Target, the protein component of ribonuclease P from the Parcubacteria group: MLSRQNRIGRKLFLAVLKKGKNFSSENIYIKIADRGKLNGGEALPSPGFAFVVSAKVAKKATERNKLKRQARAITKNVLKSVGRDVYALVFFKPSIKGKKYGEIKVELENLYKKAKII

Starting binder, a 125-residue nanobody: QVQLVESGGGLVQAGGSLRLACIASGRIDDSHIMAWFRQAPGKEREFVAAILKIGDFTYYGESVKGRFTISRDNAKNTVYLQMNRLKPEDTAVYFCAAVHIFFFTSFRSSAFAFWGQGTQVTVSS

A model of the two together, with the target as the first chain:
């Protein structure tokens, strides 16, 4: 599971929203910014990730938290392969509902490859 | 269709308070950034405040920071702007706006896709 030090706070979240490049797949989209493109030379370890699940994806907080935990676990498993000093925002579309861990894993890892961060 | 409907504008004396509401309908949800902008006569629309439900993040323009508070209703698709310590300079038409977080690029008005019709706020001295 990703440690707290790899999670993105409010100011960095906004910076990635503004300056990040977009990549999309069937059920997931991501915004990615290189650390050097962001103002403020912040102390956060790189790479950093935020996982975003709206109520449209899952009404219950427990379901939203489960999806976030799955995404964090998948991402932790590939952290050593991350070749770029990036911050990423990972968003789930409502169509992810009902997908199994293995399906989410394949799609998310493929999206990371498409974005050339692994 | 998408609709944003503002209410709560009016005439108030300097130092007073007003609370604006924006009711969103259609395909606007917690994956959208909701914002308030304002436009004084002869001027461009100015960013006032924004709220991102994702992460419970709020952002403010420098001219209103510390005086205005943006919030949302948990049970409704409604965003509020509490305006305190109002000044004559706050006189403007206030607009509610929204953009899906995927398309967000900045707090400039040109970056927002959906707009309400606006509500007039007049602050007299």
């Amino acid at each position: 599971m990703l440690s707290r030090q790899n999670r993105i706070g409010r100011k960095l979240f906004l910076a990635v929203l503004k300056k990040g490049k977009n990549f999309s797949s069937e059920n997931i989209y991501i915004k990615i910014a290189d650390r050097g493109k962001l103002n403020g030379g912040e102390a956060l370890p790189s790479p950093g990730f935020a996982f975003v699940v709206s109520a449209k994806v899952a009404k219950k907080a427990t379901e939203r938290n489960k999806l976030k935990r799955q995404a964090r676990a998948i991402t932790k498993n590939v952290l050593k392969s991350v070749g770029r000093d990036v911050y990423a925002l990972v968003f789930f579309k409502p169509s992810i509902k009902g997908k199994k861990y293995g399906e989410i894993k394949v799609e998310l890892e493929n999206l990371y490859k498409k974005a050339k961060i692994i | 269709q998408v609709q944003l409907v503002e209410s709560g504008g009016g005439l108030v004396q300097a130092g007073g308070s007003l609370r604006l509401a924006c009711i969103a309908s259609g395909r606007i949800d917690d994956s959208h950034i909701m914002a308030w902008f304002r436009q004084a006569p002869g001027k461009e629309r100015e960013f006032v405040a924004a709220i991102l439900k994702i992460g419970d993040f709020t952002y403010y323009g420098e001219s209103v920071k510390g005086r205005f508070t943006i919030s949302r209703d948990n049970a409704k698709n409604t965003v509020y702007l509490q305006m305190n310590r109002l000044k004559p300079e706050d006189t403007a038409v206030y607009f509610c706006a929204a953009v899906h977080i995927f398309f967000f690029t900045s707090f400039r008005s040109s970056a927002f896709a959906f707009w309400g019709q606006g509500t007039q706020v007049t602050v007299s001295s």

The site has a helical part, where the target's nonpolar Phe13, Leu14 and Leu17 lie between the positively charged Arg10 and Lys18. Strands contribute Asn22, Ser24, Tyr29, Lys31, Val52 and Phe91, and loops add Gly9 and the stretch from Val53 to Lys56. The nanobody meets this surface with its three binding loops, CDR1, CDR2 and CDR3.

Numbering is sequential along each chain, with no antibody scheme. All mutations are in the binder, and each variant is built on and compared with the best design so far, the incumbent. Every structure, gain, loss and tie here is a computational estimate, not a measurement.

## Variant 1: Phe102Leu

Phe102, in CDR3, lies against the target's Asn22 and Tyr29, and its backbone hydrogen-bonds to Asn22 and Lys31. The predicted change in binding for Phe102Leu is essentially none. Leucine keeps only the Tyr29 contact, which suggests that the aromatic ring is dispensable. The starting design remains the incumbent.

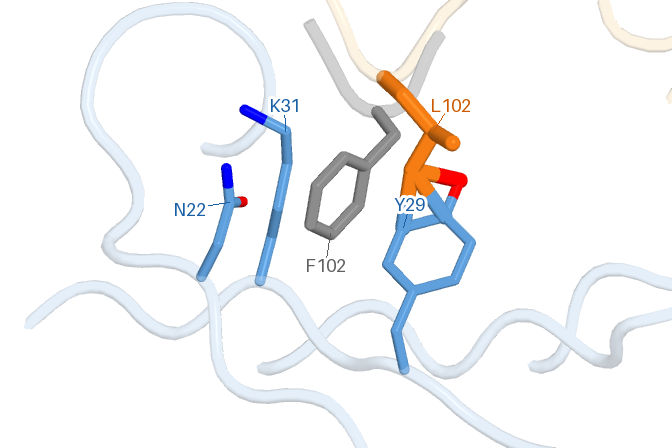
Phe102Leu near Asn22, Tyr29 and Lys31, with the old side chain gray, the new one orange and target residues blue. The close-ups each come from a single predicted structure, whose polar contacts are dashed; only those that persist from model to model count as bonds in the text.

## Variant 2: His100Ser + Phe102Leu

The same leucine now comes with a mutation at His100, which also rests on the target's Tyr29. For this binder, the pair is predicted to be binding-neutral. Ser100 has no lasting contact, while Leu102 still reaches Tyr29. Since leucine alone is neutral too, the histidine probably contributes little. Neither mutation is kept.

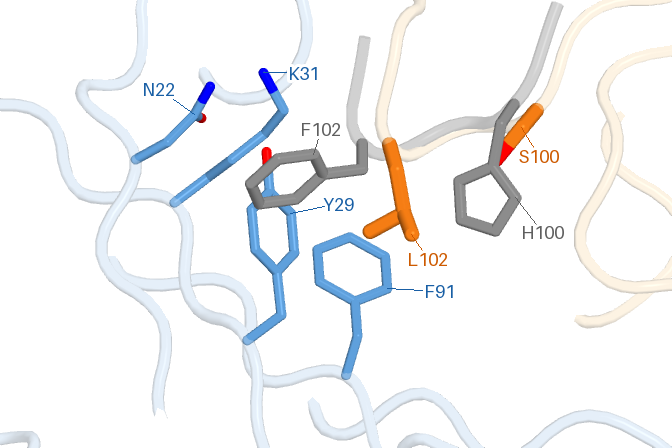
His100Ser + Phe102Leu beside the target's Asn22, Tyr29, Lys31 and Phe91.

## Variant 3: Phe102Gln + Thr105Asn

Phe102, between the target's Asn22 and Tyr29, becomes polar, and Thr105, which only grazes the target's Leu17 and Lys18, is replaced too. In a word, the prediction is "better", and this variant becomes the incumbent. Gln102 retains the Tyr29 contact without the backbone hydrogen bonds, and Asn105 remains marginal. Amides may suit these fairly polar surroundings, but the contacts do not explain the gain, and neither mutation can claim it alone.

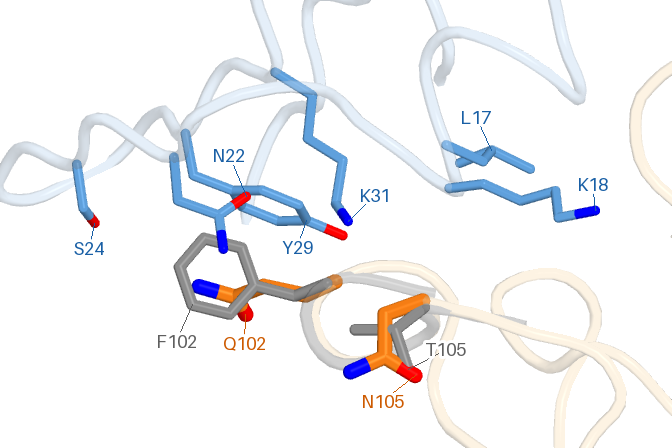
Phe102Gln + Thr105Asn with the target's Leu17, Lys18, Asn22, Ser24, Tyr29 and Lys31.

## Variant 4: Leu52Ile + Lys53Gln

In CDR2, Leu52 sits against the target's Phe13, while Lys53 makes no consistent contact. My read is a probable gain in predicted affinity, and both mutations are carried forward. Ile52 still meets Phe13, and Gln53 stays clear of the target. Isoleucine might fit better, or removing a positive charge might help near a basic target, but the unchanged contacts cannot settle the question.

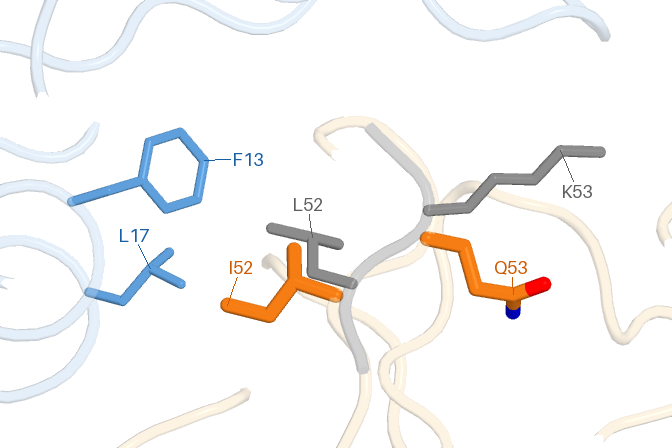
Leu52Ile + Lys53Gln with the target's Phe13 and Leu17.

## Variant 5: Phe103Tyr

Phe103 is in CDR3 but has no regular partner on the target. Adding a hydroxyl leaves computed binding about where it was. Tyr103 finds no partner either, so the new group presumably has nothing to offer the interface. The incumbent stands.

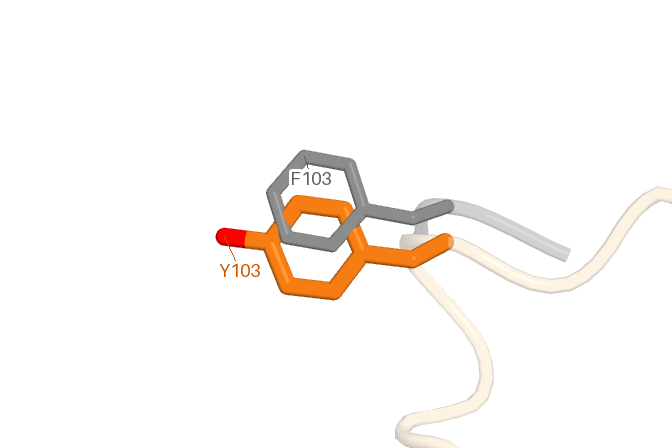
Phe103Tyr, with no target residue near enough to be drawn.

## Variant 6: Ile52Val + Ile101Met

Ile52 touches the target's Phe13, and Ile101 of CDR3 nestles among the target's Phe13, Leu17, Tyr29 and Phe91. In the model, this pair neither helps nor hinders binding, and it is not adopted.

The binder's Val52 still reaches Phe13. Met101 keeps only Phe91 of its former neighbours, but its backbone and that of Gln102 now hydrogen-bond to the target's Lys31, and the binder's Asp30 bonds to the target's Ser54. These additions may offset the lost packing.

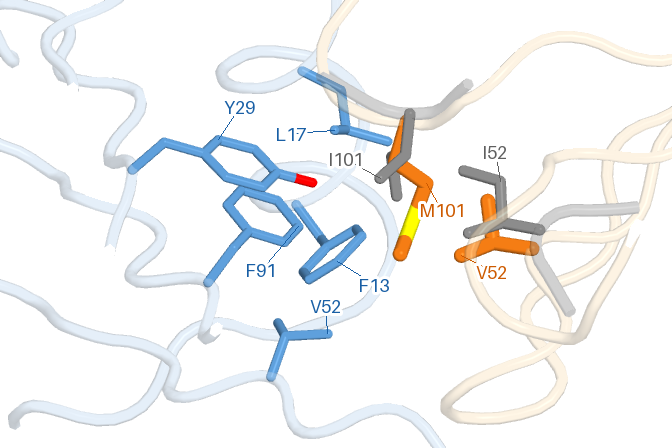
Ile52Val + Ile101Met among the target's Phe13, Leu17, Tyr29, Val52 and Phe91.

## Variant 7: Ile101Tyr

Ile101, in its cluster with the target's Phe13, Leu17, Tyr29 and Phe91, now gives way to an aromatic residue. The one-word summary of the prediction is "worse", so isoleucine stays. Tyr101 holds Leu17 and Phe91 but loses Phe13 and Tyr29. A rigid ring with a polar tip probably adapts to this space less well than isoleucine or flexible methionine.

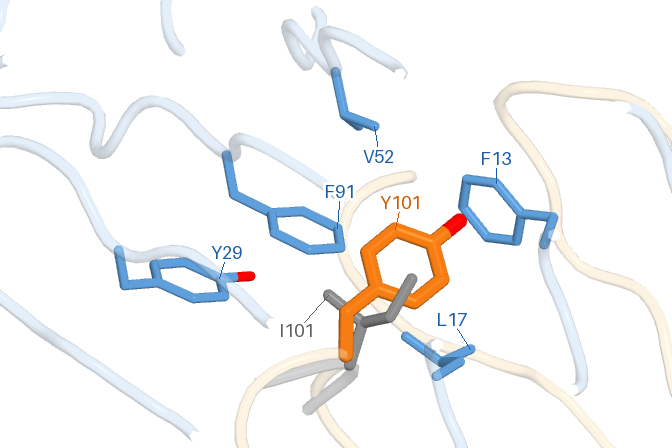
Ile101Tyr among the target's Phe13, Leu17, Tyr29, Val52 and Phe91.

## Variant 8: Ser31Thr

In the incumbent, Ser31 of CDR1 just brushes the target's Ser54. I read the prediction for Ser31Thr as probably no real difference in affinity. Threonine makes the same light touch, so there seems to be room for its methyl group. Elsewhere, the binder's Asp30 gains a hydrogen bond to the target's Ser54, and the backbone of Thr58 loses one to the target's Arg10. Serine is retained.

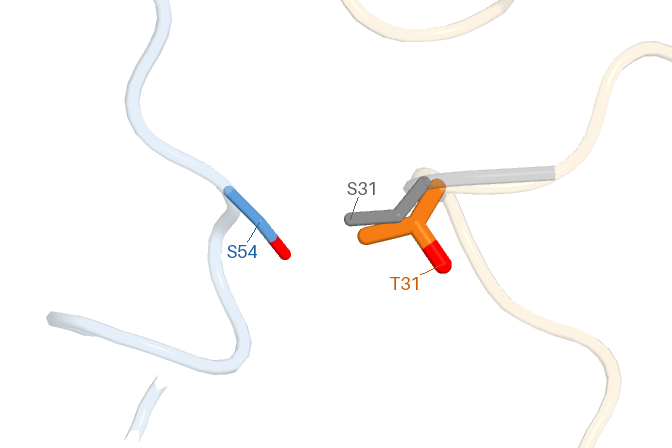
Ser31Thr next to the target's Ser54.

## Variant 9: Tyr59Ser + Phe104His

Tyr59, in CDR2, covers the target's Arg10 and Leu14 and hydrogen-bonds to the Arg10 backbone. Phe104, in CDR3, lies across the target's Leu14, Leu17 and Lys18, with its backbone bonded to Lys31. The predicted change in binding is a large decrease, and the variant is discarded.

The model cannot place this binder reliably, so no new contacts can be described. Stripping nonpolar cover from the helical surface is a plausible cause, though the blame cannot be divided between the mutations.

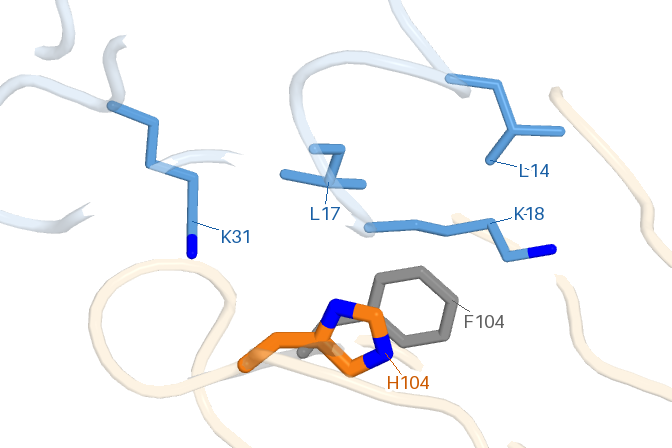
Phe104His with the target's Leu14, Leu17, Lys18 and Lys31.

## Variant 10: Gln102Met + Asn105Thr

Gln102 rests on the target's Tyr29, with a backbone hydrogen bond to Asn22 in the current model, and Asn105 skims the target's Leu17 and Lys18. For this binder, the pair is expected to hinder binding. Met102 stays on Tyr29 and moves its backbone bond there, while Thr105 only grazes Lys18. The contacts explain little, but the result agrees with variant 3 in favoring the amide pair, which stays.

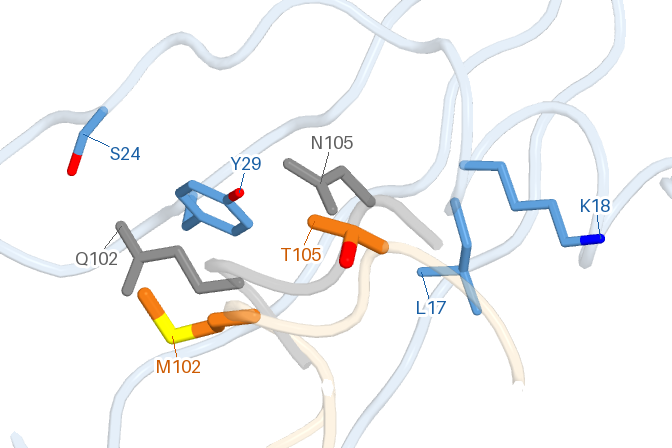
Gln102Met + Asn105Thr with the target's Leu17, Lys18, Ser24 and Tyr29.

## Variant 11: Gly55Val

Gly55, in CDR2, has no side chain and no steady contact with the target. Summed up in a word, Gly55Val is predicted to be better, and it joins the incumbent. Val55 packs against the target's Phe13 and Val52. This single mutation probably works by filling a vacant nonpolar space between a helix and a strand.

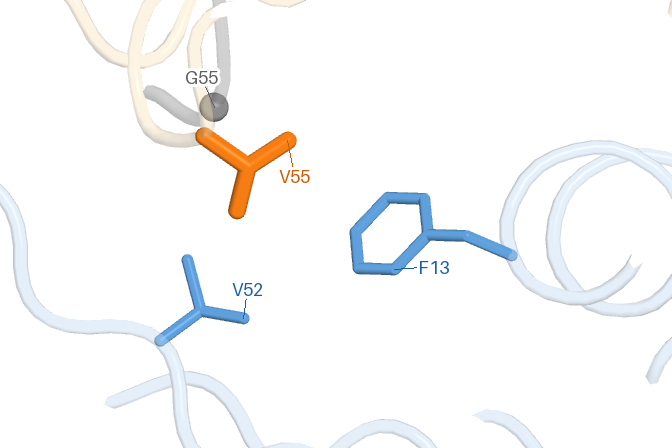
Gly55Val beside the target's Phe13 and Val52.

## Variant 12: Ile54Met + Phe104Asp

The binder's Ile54 runs along the target's Val52, Val53 and Ser54, while Phe104 covers the target's Leu14, Leu17 and Lys18. My read is a probable large loss of predicted affinity, so the incumbent stands.

Met54 trades Val53 for Phe91, and Asp104 leaves the helical surface, merely brushing Asn22. Other contacts rearrange, with the binder's Ile52 losing the target's Phe13. A carboxylate is a poor cover for leucines even on a basic target, which may explain the loss, but Met54 could share the responsibility.

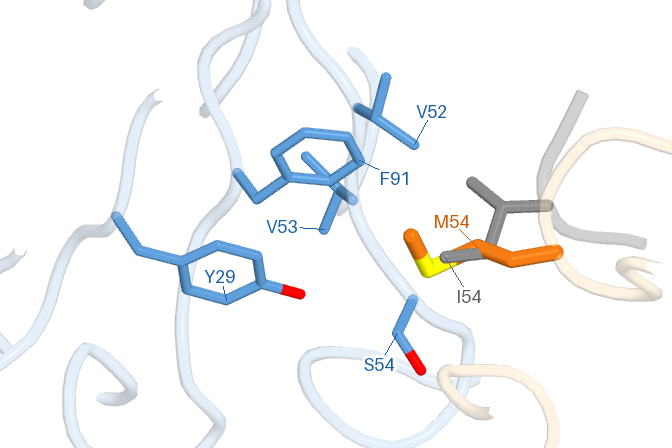
Ile54Met with the target's Tyr29, Val52, Val53, Ser54 and Phe91.

## Variant 13: Ile52Leu + Ile54Val

The binder's Ile52 contacts the target's Phe13, and its Ile54 spans the target's Val52 to Ser54. Computed binding decreases with this pair, and both isoleucines stay.

Leu52 only grazes the target's Phe13 and Leu17, and the shorter Val54 reaches just the target's Val52. Despite some new contacts elsewhere, the binder's Phe57 loses the target's Gly9 and Phe13, and its Asp29 loses a salt bridge to the target's Lys56. Small changes in shape apparently unsettle the wider fit.

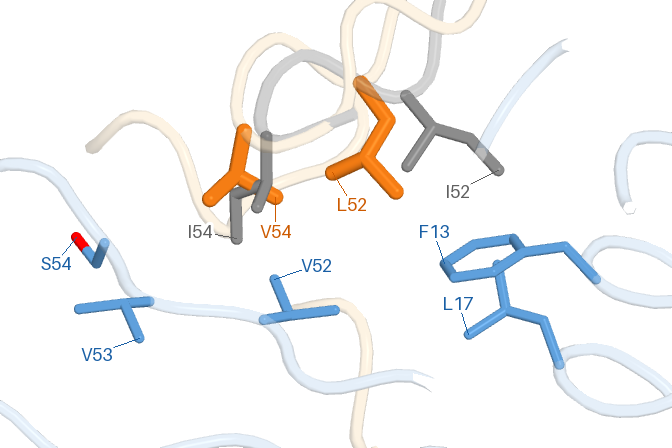
Ile52Leu + Ile54Val with the target's Phe13, Leu17, Val52, Val53 and Ser54.

## Variant 14: Val55His + Tyr59Asp

Val55 bridges the target's Phe13 and Val52, and Tyr59 lies over the target's Arg10 and Leu14. For this binder, the pair is predicted to weaken binding, and it is dropped.

His55 keeps Phe13 but exchanges the target's Val52 for Arg10. Asp59 hardly reaches Leu14 and forms no salt bridge with Arg10, and the binder's Asp29 loses its own with the target's Lys56. Lost nonpolar packing at either mutated position could be responsible.

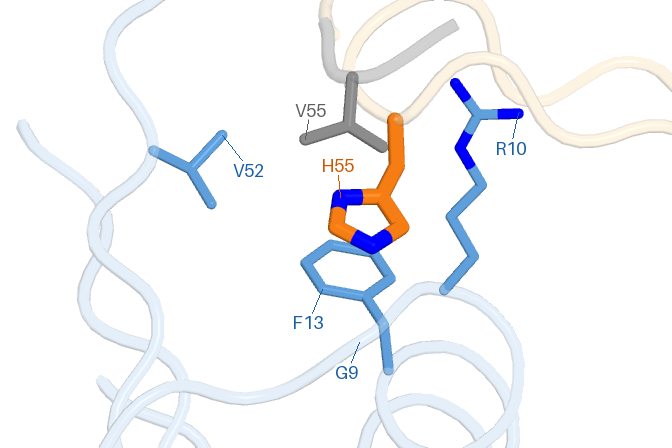
Val55His with the target's Gly9, Arg10, Phe13 and Val52.

## Variant 15: Ile101Arg

In this incumbent, Ile101 sits against the target's Phe13, Leu17 and Phe91. The prediction for Ile101Arg, in brief, is "much worse", and isoleucine remains. No trustworthy bound arrangement emerges. The likely reason is the cost of burying a long, charged side chain among nonpolar residues, on a target already rich in positive charge.

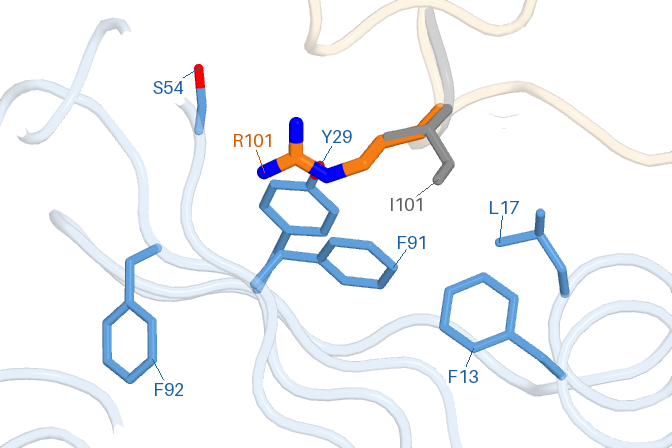
Ile101Arg, laid onto the earlier design's pose, near the target's Phe13, Leu17, Tyr29, Ser54, Phe91 and Phe92.

## Variant 16: Asp29Gly + Ile54Ala

Asp29, in CDR1, forms a salt bridge with the target's Lys56, and Ile54 lines the target's Val52, Val53 and Ser54. I read this prediction as a probable steep fall in affinity, and neither mutation is kept.

Gly29 barely reaches Lys56, and Ala54 barely reaches the target's Val52. The binder's Ile52 and Phe57 also come away from the target's Phe13. A charge pair and a nonpolar contact vanish together, so either or both may account for the fall.

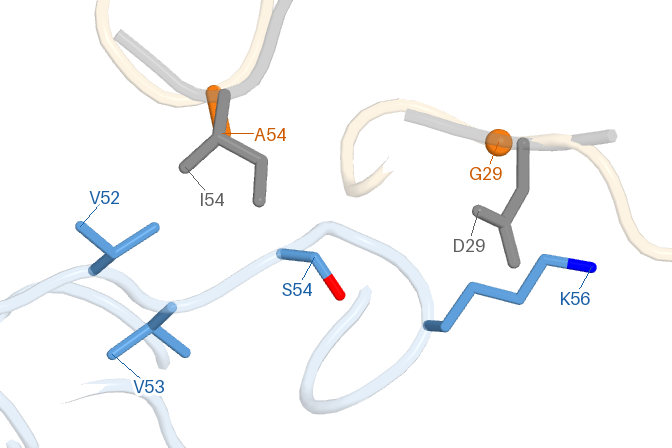
Asp29Gly + Ile54Ala with the target's Val52, Val53, Ser54 and Lys56.

## Variant 17: Tyr59Phe

Tyr59 both packs against the target's Arg10 and Leu14 and hydrogen-bonds to the Arg10 backbone. Removing its hydroxyl makes no appreciable change to predicted binding. Phe59 gives up the hydrogen bond and preserves the packing. Together with the serine and aspartate variants, this suggests that the ring is the useful part. The incumbent keeps tyrosine.

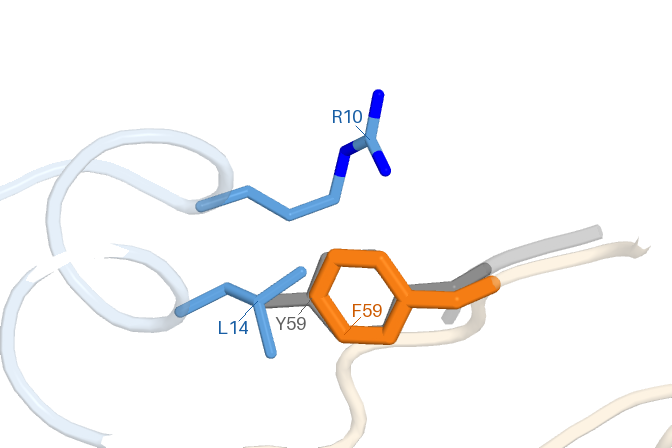
Tyr59Phe against the target's Arg10 and Leu14.

## Variant 18: Val55Ile + Phe107Leu

Val55 touches the target's Phe13 and Val52, while Phe107 of CDR3 leans on the target's Leu14. For this binder, the pair is predicted to hinder binding severely, and it is rejected.

Ile55 keeps Phe13 and gains a backbone hydrogen bond to the target's Arg10, but loses the target's Val52. Leu107 has no stable contact. The binder's Phe57 loses the target's Gly9 and Phe13, and Thr58 loses its backbone bond to Arg10. Crowding at position 55, lost reach at 107, or both could be the cause.

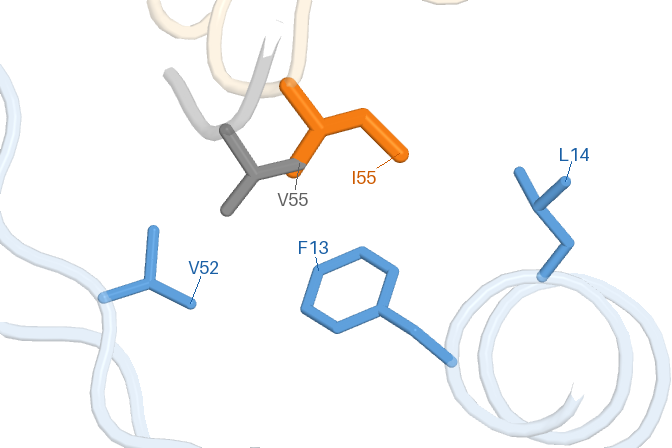
Val55Ile with the target's Phe13, Leu14 and Val52.

## What the target asks of a binder

The best design overall is variant 11, carrying Leu52Ile + Lys53Gln + Gly55Val + Phe102Gln + Thr105Asn. Its predicted binding is far better than that of the start, although the modelled interface is only moderately certain.

Its sequence: QVQLVESGGGLVQAGGSLRLACIASGRIDDSHIMAWFRQAPGKEREFVAAIIQIVDFTYYGESVKGRFTISRDNAKNTVYLQMNRLKPEDTAVYFCAAVHIQFFNSFRSSAFAFWGQGTQVTVSS

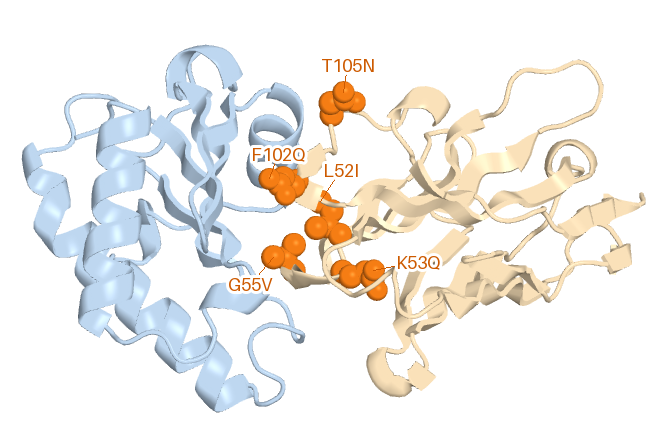
The whole final complex, with the target pale blue, the binder pale orange and the side chains that differ from the start as orange spheres.

The predictions favor close nonpolar cover of the target's Phe13, Leu14, Leu17 and Val52. On the binder, that means Ile52, Ile54 and Val55 beside Phe57 in CDR2, an aliphatic residue such as isoleucine at 101, and aromatic rings at 59, 104 and 107. The evidence is cleanest at 55 and 101, where single mutations change the outcome, and at 59, where the hydroxyl appears optional. The rest depends on paired mutations or on contacts alone.

Around this core, the models favor polar residues: the binder's Asp29 opposite the target's Lys56, Asp30 and Ser31 by the target's Ser54, and the Gln102 and Asn105 pair. Binder positions 31, 100 and 103 tolerate the substitutions tried.

The predictions argue against a charge or a bulky ring at 101, shortening Ile54, and exchanging the rings over Leu14 for smaller or polar side chains. Even on this positively charged target, variants that put aspartate in place of those rings are predicted to bind less well.